# Shaping an antibody Fv against a staphylococcal threonine aldolase

The target is L-threonine aldolase from Staphylococcus, and this sequence may cover just one domain of it. The site spans helices, strands and their connecting loops.

Target: MTYIFKISKHAINMARKVKQGFIDKGYQLYFDSPTNQQFIILHEDKIKELEQKVKFAIWEKYDDNHRVVRFATSWATTEEQVEKLLSLI

Starting Fv: VH: EVQLVESGGDLVKPGGSLKLSCAASGFTDGFFADSWVRQTPDKRLEWVATISRIRGTTYYPDSVKGRFTISRDNAKNTLYLQMSSLKSEDSAMYYCARTFVDDLLLRQYWGQGTLVTVSA VL: DIVMTQSPSSLTVTAGEKVTMSCTSSQSLGEGDFAWNFVTWYQQKPGQPPKVLIYWADFRDSGVPDRFTGSGSGTDFTLTISSVQAEDLAVYYCQNEDQPIWTFGGGTKLELK

Predicted structure:
């Protein structure tokens, strides 16, 4: 329990950085998630650009030109990975 | 306390139709999706439909696509599964499940199920 | 679609024994940058709906005894019960929650001698 909680805390901290980075760049959140899963509304063009450099998941279609993408963090997520993602948005 | 209560399961003949309901209560605000999962007599679990909360986008496996429709009535806080062209292989216990934010996790809660039997 | 394969299909053990069961996905799960997929383990006792035991391959849900341990990554996942108790008699399922699609393994039935 304590060991697992520490790993989950890191994942949550990394996810909060991802969320804030998208907010700071003016992106729309699909919803305000407190979890290690962040759901961001992205234009198809941005998705094509990002998927060349960073791995993430598609969650659902939002409208004709936008999809909801999911960024999930884990105990293994590094600050460098988050910084790389945020440099590309 | 969260609750999901399924109803509407019945004995129907092949080719028939049936509408299942799932009444939800006690859930917190937040992002969620609602799903139907069935358990066949051989105890296999099979996902049969999902509806996203915010956009209402629906998803189905090929085994039921075109025959089943998931929907949600927000005013009644009730999830539905409209089933048509029922086959014997659709006989199962049907569970509704909700994915919701609880504390810092996306959690799943499952109802108790409603039994559908398709038999000549 | 991702296929989840569980083994063995059943286990018969003596109370107090250590039990390990496996779940293998047809594709790698949750290992790229931010593309985590999650394996969830369920316990289903007779006459009850499935109950979540483990999220994220290794995170115990609240109230789940310490004897249950999930592990694994990529394609290979395990559920271990360090000392089986009588109340652990159930069918155990793994699931890949690849929203919006859910894929379940075929289950492992745990029985006591």
């Amino acid at each position: 329990m304590t060991y697992i909680f520490k790993i989950s805390k890191h994942a949550i901290n990394m996810a909060r950085k991802v969320k804030q980075g998208f907010i700071d760049k003016g992106y729309q959140l699909y919803f305000d998630s407190p979890t290690n899963q962040q759901f961001i509304i992205l234009h198809e063009d941005k998705i094509k650009e990002l998927e060349q450099k960073v791995k993430f998941a598609i969650w659902e279609k939002y409208d004709d030109n936008h999809r909801v993408v999911r960024f999930a963090t884990s105990w293994a997520t590094t600050e460098e990975q988050v910084e790389k993602l945020l440099s590309l948005i | 306390e969260v609750q999901l209560v399924e109803s509407g399961g019945d004995l129907v003949k092949p080719g028939g139709s049936l509408k299942l309901s799932c009444a939800a209560s006690g859930f917190t605000d937040g992002f969620f999706a609602d799903s139907w999962v069935r358990q066949t007599p051989d105890k296999r679990l099979e996902w049969v439909a999902t509806i996203s909360r915010i956009r209402g986008t629906t998803y189905y496996p090929d085994s039921v696509k075109g025959r089943f429709t998931i929907s949600r009535d927000n005013a009644k806080n009730t999830l539905y599964l409209q089933m048509s062209s029922l086959k014997s292989e659709d006989s199962a216990m049907y569970y509704c499940a909700r994915t919701f934010v609880d504390d810092l996790l996306l959690r799943q809660y499952w109802g108790q199920g409603t039994l559908v039997t398709v038999s000549a | 679609d991702i296929v989840m394969t569980q083994s063995p299909s059943s286990l018969t053990v003596t109370a107090g024994e250590k039990v390990t069961m496996s779940c293998t996905s047809s594709q790698s799960l949750g290992e790229g940058d931010f593309a985590w997929n999650f394996v969830t383990w369920y316990q289903q006792k007779p006459g009850q709906p499935p109950k979540v035991l483990i999220y994220w391959a290794d995170f115990r849900d609240s109230g789940v005894p310490d004897r249950f341990t999930g592990s694994g990554s990529g394609t290979d996942f395990t559920l271990t019960i360090s000392s089986v108790q009588a109340e652990d008699l159930a069918v155990y399922y793994c699931q890949n929650e690849d929203q919006p699609i859910w894929t379940f393994g075929g289950g492992t039935k745990l029985e006591l001698k």

H: and L: mark the binder's heavy and light chains, while unprefixed residues belong to the target. Numbering is sequential along each chain, not a standard antibody scheme. Every structure and effect here is computed, with no experimental confirmation. Each mutant is built on and compared with the best design so far, called the template.

## H:Ile54→Met, H:Tyr59→His, H:Leu106→Lys

Let's talk about this trio, which is predicted to hurt binding. In CDR-H2, H:Met54 still rests on Tyr30, but H:His59 drops the tyrosine's hydrogen bond to Glu60. In CDR-H3, H:Lys106 leaves Phe39, plausibly because a charged side chain suits that ring less than leucine does. The individual costs can't be separated.

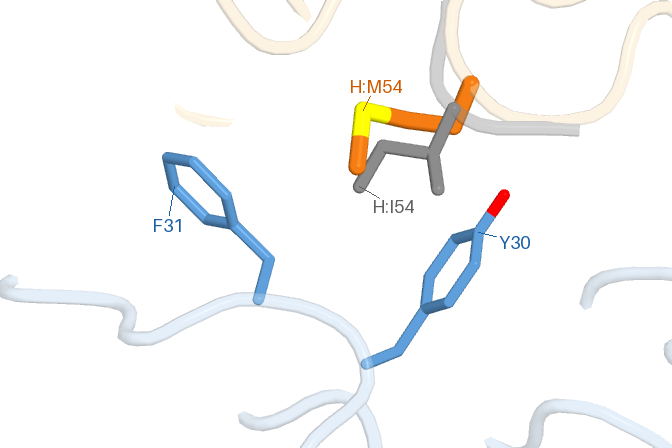
H:Ile54→Met beside Tyr30 and Phe31, with the old side chain gray, the new one orange and target residues blue. Throughout, dashed lines are the polar contacts of just the one model drawn; some don't hold up in repeat predictions, and the text doesn't count them.

## H:Leu104→Ala, L:Phe34→Met

This mutant is expected to associate with the target less readily than the template. H:Leu104 lies against Ile12 and Pro34, and alanine is too short to keep that packing.

In CDR-L1, L:Phe34 sits among Val54, Phe71, Ala72, Thr73, Gln81, Val82 and Leu85, a largely hydrophobic pocket. Methionine keeps the backbone hydrogen bonds to Lys55 and Ala72 but loses packing on Val54, Ala72 and Thr73. Poorer filling at either spot could explain the result.

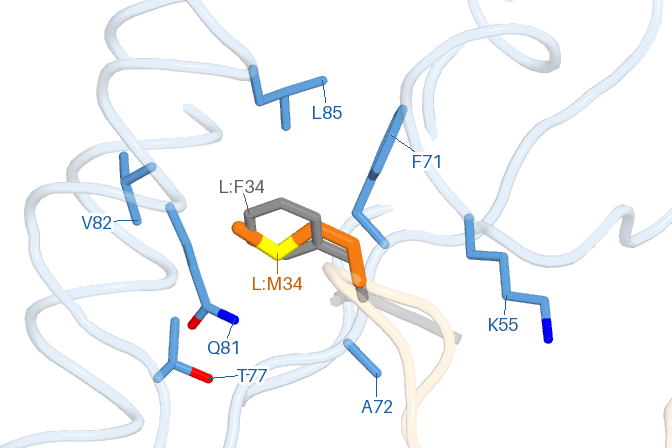
L:Phe34→Met among Lys55, Phe71, Ala72, Val82 and Leu85.

## H:Gly30→Ser, H:Leu104→Met, L:Pro100→Gly

The modelled interaction benefits from these changes, and the mutant becomes the template. H:Met104 keeps a long nonpolar side chain on Ile12, though it leaves Pro34. H:Ser30 has no steady contact, and L:Gly100 only brushes Trp59, as the proline did.

Elsewhere, L:Glu97 gains a salt bridge with Arg70 and L:Phe59 meets Ser8, while L:Gln99 comes off Trp59. The loops may be settling differently, but no single change can take the credit.

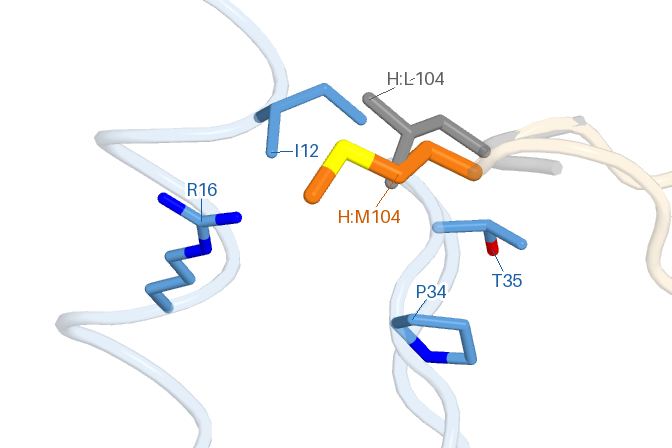
H:Leu104→Met near Ile12, Arg16, Pro34 and Thr35.

## H:Tyr59→Phe, L:Asp58→Thr

When this pair enters the template, predicted binding is essentially unchanged, so it isn't kept. By now H:Tyr59 only grazes Trp59 and Glu60, and phenylalanine does the same, which suggests the hydroxyl is dispensable. In CDR-L2, L:Thr58 trades a marginal contact with Trp75 for one with Phe5.

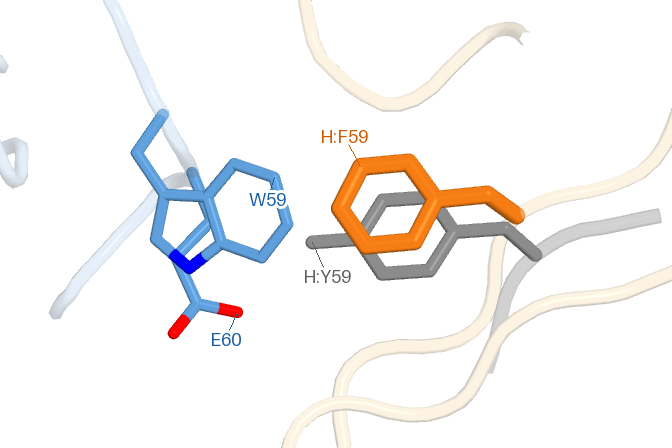
H:Tyr59→Phe next to Trp59 and Glu60.

## L:Asp33→Phe, L:Phe34→Leu, L:Phe38→Tyr

The computed call here is much weaker binding than the template's. L:Asp33 packs against Val54 and Lys55 and hydrogen-bonds to the Lys55 backbone, but phenylalanine gives that up for Gln81. L:Leu34 keeps only its packing on Leu85 and its backbone bond to Ala72. L:Tyr38 stays on Arg70 and Ala72, so the disruption at L:33 and L:34 is the likelier cause.

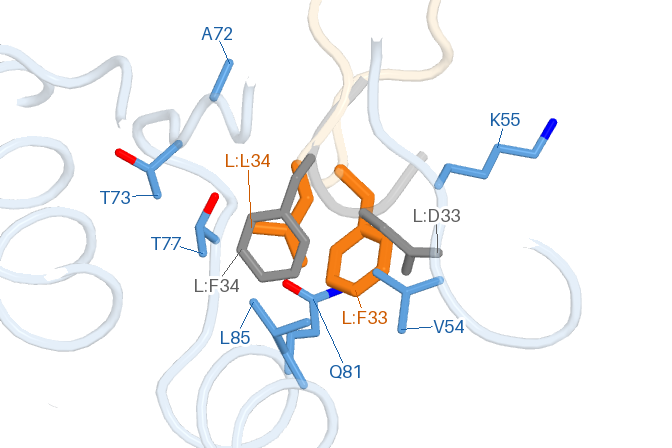
L:Phe34→Leu and L:Asp33→Phe with Val54, Lys55, Ala72, Gln81 and Leu85.

## L:Asp33→Glu, L:Gly100→Asp

Next come two acidic replacements, which leave predicted binding about level and aren't adopted. L:Glu33 preserves the bond to the Lys55 backbone and reaches Lys84 for a salt bridge. In CDR-L3, L:Asp100 hydrogen-bonds to Trp59 but sits near the like-charged Glu60, which loses its bonds to H:Ser52 and H:Thr57. Gains and losses may cancel.

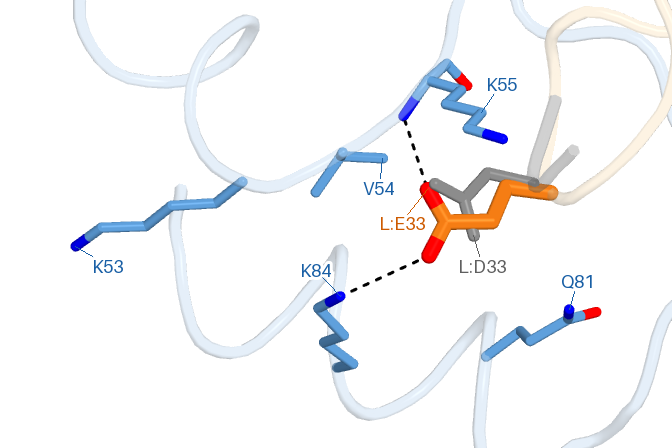
L:Asp33→Glu near Val54, Lys55 and Lys84.

## H:Leu106→Tyr, L:Trp36→Arg

This mutant is predicted to associate far less readily than the template. No reliable bound arrangement emerges, so there are no new contacts to read. In the template, H:Leu106 touches Phe39 and L:Trp36 covers Ala72, Thr73 and Ser74. A charge in place of the indole, or a bulkier ring beside Phe39, could spoil the fit.

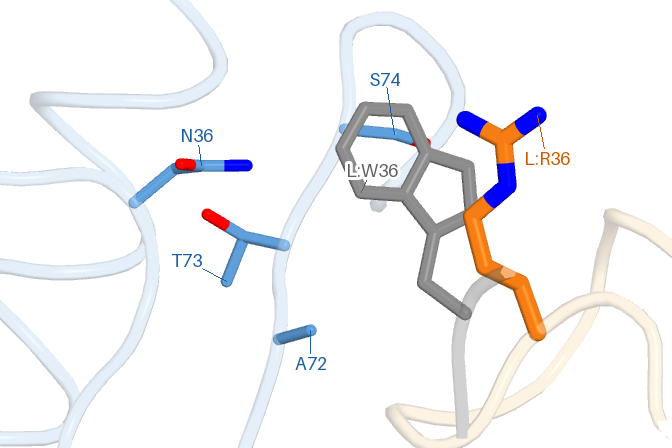
L:Trp36→Arg with Asn36, Ala72, Thr73 and Ser74.

## H:Ile54→Leu, H:Leu105→Tyr

The modelled interaction suffers badly with this pair. H:Leu54 still lies on Tyr30, and H:Tyr105 merely skims Phe5 where leucine skimmed Thr35, so the direct contacts explain little.

The larger difference is in CDR-H1. H:Phe32 loses its packing on Phe31, Phe39 and Trp59, while H:Phe31 moves onto Tyr30 and Phe31. Disturbing that aromatic cluster may be the real cost.

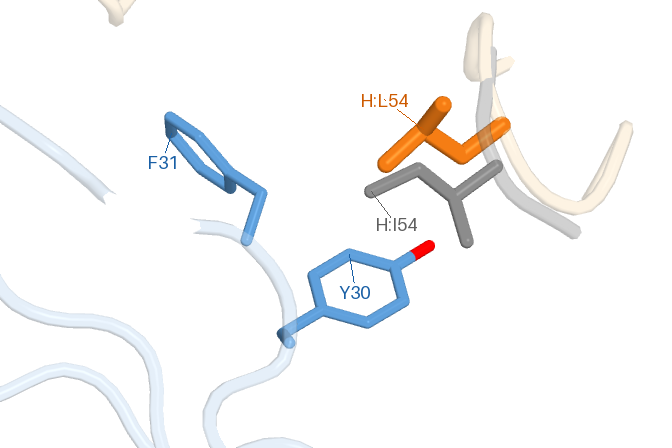
H:Ile54→Leu beside Tyr30 and Phe31.

## H:Arg55→Tyr, H:Leu106→Pro

When these changes are introduced, predicted binding is greatly weakened. H:Arg55 lies along Glu60 and Tyr62 and hydrogen-bonds to the Tyr62 backbone. Tyrosine packs against Lys61 and Tyr62 but lacks that bond. H:Pro106 trades Phe39 for Thr35 and probably constrains CDR-H3. H:Phe32 also leaves Trp59, and the salt bridge from L:Glu97 to Arg70 goes.

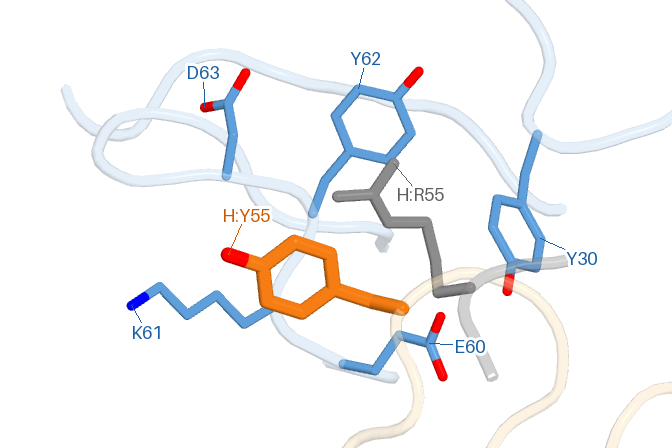
H:Arg55→Tyr with Tyr30, Glu60, Lys61 and Tyr62.

## H:Val101→Ile, L:Phe34→Gly, L:Ala35→Leu

For this set, the computed verdict is a large drop in binding. Glycine leaves the L:34 pocket unfilled, and the backbone bonds to Lys55 and Ala72 disappear. L:Leu35 meets Thr77 and Leu85 instead of alanine's partners, Lys55 and Phe56. H:Ile101 keeps Thr35 but not Pro34.

The whole pose shifts, with L:Asp33 leaving Lys55 and L:Trp36 leaving Ser74. That fits the idea that the L:Phe34 ring holds CDR-L1 in register.

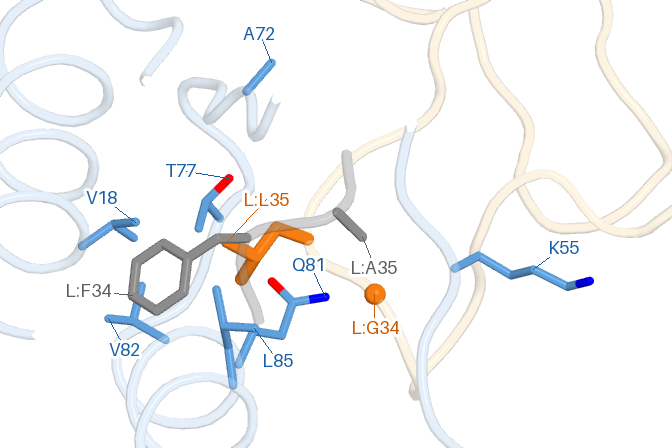
L:Phe34→Gly and L:Ala35→Leu near Lys55, Ala72, Thr77 and Leu85, with the old binder laid onto the new pose.

## L:Asp33→Leu, L:Ala35→Pro, L:Trp36→Val

Now take three changes around L:Phe34, which together are predicted to hurt binding. L:Leu33 picks up Gln81, Lys84 and Leu85 but lets go of Lys55. L:Pro35 leaves Lys55 and Phe56, and L:Val36 no longer reaches Ser74.

L:Phe34 itself loses its backbone bonds to Lys55 and Ala72. Keeping the ring apparently isn't enough when its neighbours reshape the loop.

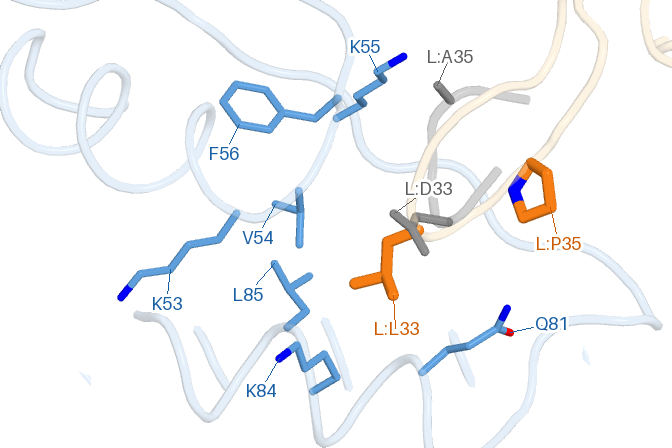
L:Asp33→Leu and L:Ala35→Pro among Val54, Lys55, Phe56, Gln81 and Leu85.

## L:Phe59→Leu, L:Glu97→Val

This mutant is expected to associate more readily, and it becomes the template. The changed residues don't show why. L:Leu59 leaves Ser8 and only grazes Tyr3 and Ile4, while L:Val97 gives up the Arg70 salt bridge and brushes Trp59.

The gains lie elsewhere. L:Trp36 makes a backbone hydrogen bond to Arg70, L:Gln99 bonds to the Ile58 backbone, and H:Met104 reaches Pro34. Smaller side chains may let the surrounding loops seat better.

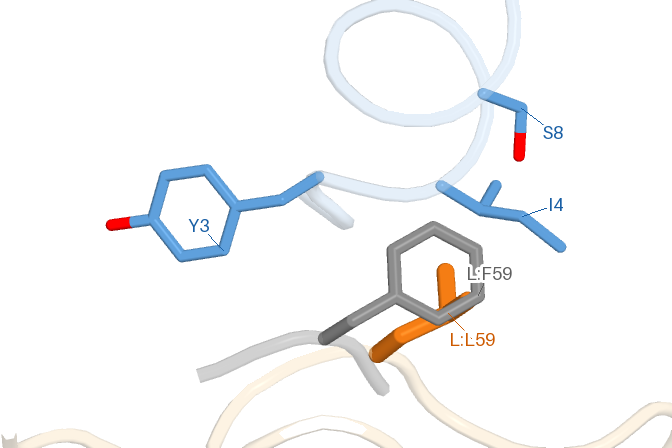
L:Phe59→Leu near Tyr3, Ile4 and Ser8.

## L:Gly32→Arg, L:Asn37→Arg, L:Arg60→Pro

The predicted interaction suffers with these changes. L:Arg32 packs against Lys55, L:Arg37 stays marginally in touch with Arg70, and L:Pro60 gains Tyr3. Both new arginines face positive target residues, so repulsion is a possible cause. In CDR-H3, H:Val101 also loses Phe31 and H:Met104 loses Pro34.

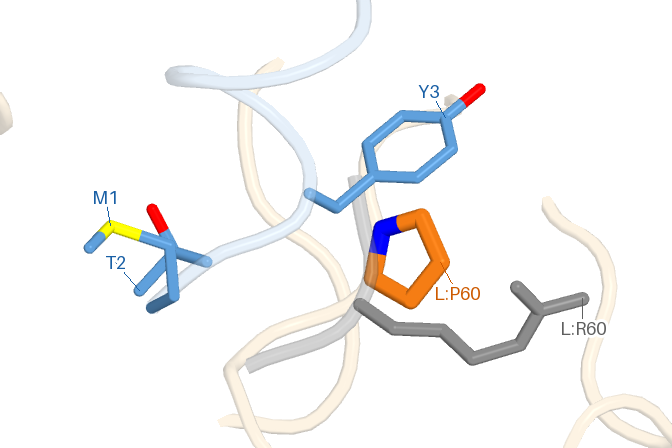
L:Arg60→Pro beside Met1, Thr2 and Tyr3.

## H:Met104→Ser, L:Phe34→Leu, L:Gln99→Arg

With these in the template, modelled binding is sharply weakened. Small, polar H:Ser104 hardly reaches Ile12 and Pro34. L:Leu34 keeps both backbone bonds this time but packs only on Phe71 and Leu85, suggesting that the bonds can't substitute for a filled pocket. L:Arg99 lies against Ile58 and Trp59 without glutamine's hydrogen bond. Any of the three could contribute.

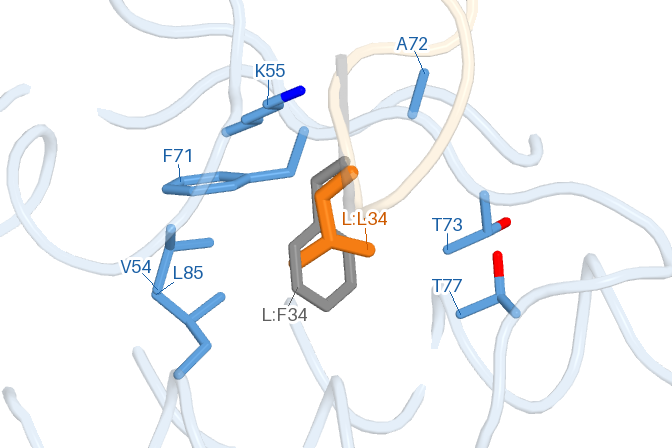
L:Phe34→Leu among Val54, Lys55, Phe71, Ala72 and Leu85.

## H:Phe31→Leu, L:Asp33→His

The computed call for this pair is much weaker binding, which the contacts don't really explain. H:Leu31 grazes Phe31 just as the original did, and L:His33 keeps aspartate's contacts with Val54 and Lys55. H:Met104 does slip off Pro34. Losing a negative charge near Lys55 and Lys84 might matter, which would fit glutamate's tolerance at L:33.

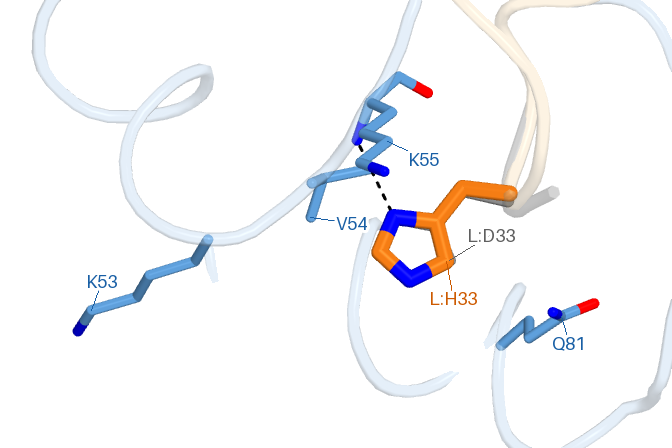
L:Asp33→His with Lys53, Val54, Lys55 and Gln81.

## H:Leu105→Met, H:Leu106→Met

Consider two methionines in CDR-H3, which are predicted to hurt binding. Locally little moves, as H:Met105 skims Thr35 and H:Met106 stays on Phe39. L:Phe38 gains Trp75, but H:Ile54 loses Phe31 and H:Thr57 loses its hydrogen bond and packing with Glu60. The cost may therefore come indirectly, through CDR-H2.

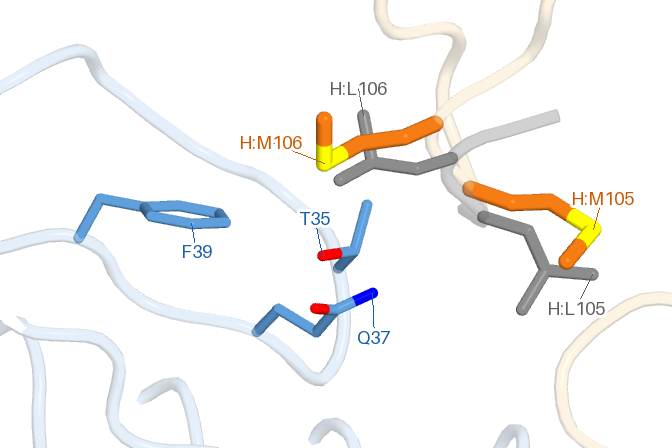
H:Leu106→Met and H:Leu105→Met near Thr35, Gln37 and Phe39.

## H:Tyr59→Asn, H:Val101→Ala, L:Trp36→Ile

This mutant is expected to associate less readily than the template. H:Asn59 has no steady contact, and the shorter H:Ala101 loses Thr35. L:Ile36 preserves the packing and the backbone bond to Arg70, but lacks tryptophan's hydrogen bond to Ser74. H:Ser52 also switches from Glu60 to Tyr30, and H:Ile54 leaves Tyr30 and Phe31. Several modest losses probably add up.

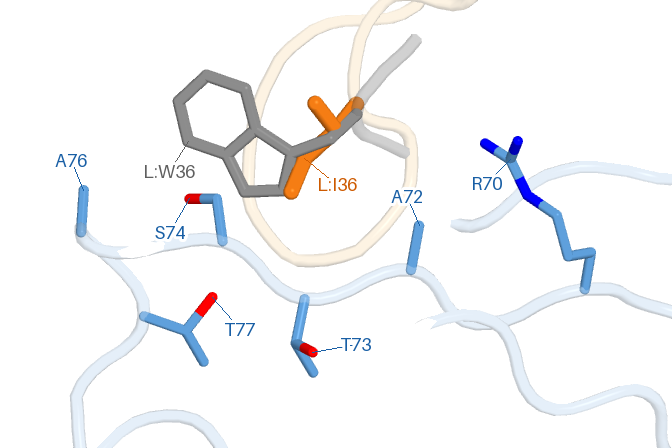
L:Trp36→Ile with Arg70, Ala72, Thr73 and Ser74.

## The resulting design

The best design carries H:Gly30→Ser, H:Leu104→Met, L:Phe59→Leu, L:Glu97→Val and L:Pro100→Gly. It is predicted to bind better than the starting Fv, and its interface is modelled with confidence.

Final Fv: VH: EVQLVESGGDLVKPGGSLKLSCAASGFTDSFFADSWVRQTPDKRLEWVATISRIRGTTYYPDSVKGRFTISRDNAKNTLYLQMSSLKSEDSAMYYCARTFVDDMLLRQYWGQGTLVTVSA VL: DIVMTQSPSSLTVTAGEKVTMSCTSSQSLGEGDFAWNFVTWYQQKPGQPPKVLIYWADLRDSGVPDRFTGSGSGTDFTLTISSVQAEDLAVYYCQNVDQGIWTFGGGTKLELK

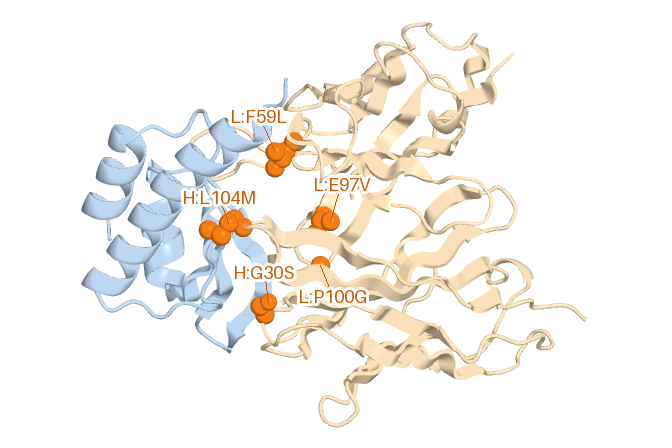
The whole final complex, with the target pale blue, the binder pale orange and side chains that differ from the start as orange spheres.

## What this target wants

Every mutant combines changes, so these preferences are inferred from recurring patterns. The predictions chiefly favor an intact CDR-L1. That means an acidic residue at L:33 beside Lys55, phenylalanine at L:34 filling the pocket by Phe71, Val82 and Leu85, a small alanine at L:35, and tryptophan at L:36 bonding to Ser74. Backbone hydrogen bonds to Lys55, Arg70 and Ala72 appear to position this loop.

On the heavy chain, they favor nonpolar side chains that fit: H:Phe32 and H:Ile54 against Tyr30 and Phe31, H:Val101 over Pro34 and Thr35, a long residue such as methionine at H:104 against Ile12, and H:Leu106 on Phe39. Polar support comes from H:Ser52 and H:Thr57 at Glu60, H:Arg55 at the Tyr62 backbone and L:Gln99 at the Ile58 backbone.

The predictions disfavor shrinking L:34 or H:104, reshaping CDR-L1 around its aromatic residues, and adding positive charge near Lys55 and Arg70. There is more freedom at the margins, where H:59 tolerates phenylalanine and the design fares better with leucine at L:59 and valine at L:97, even without the Arg70 salt bridge.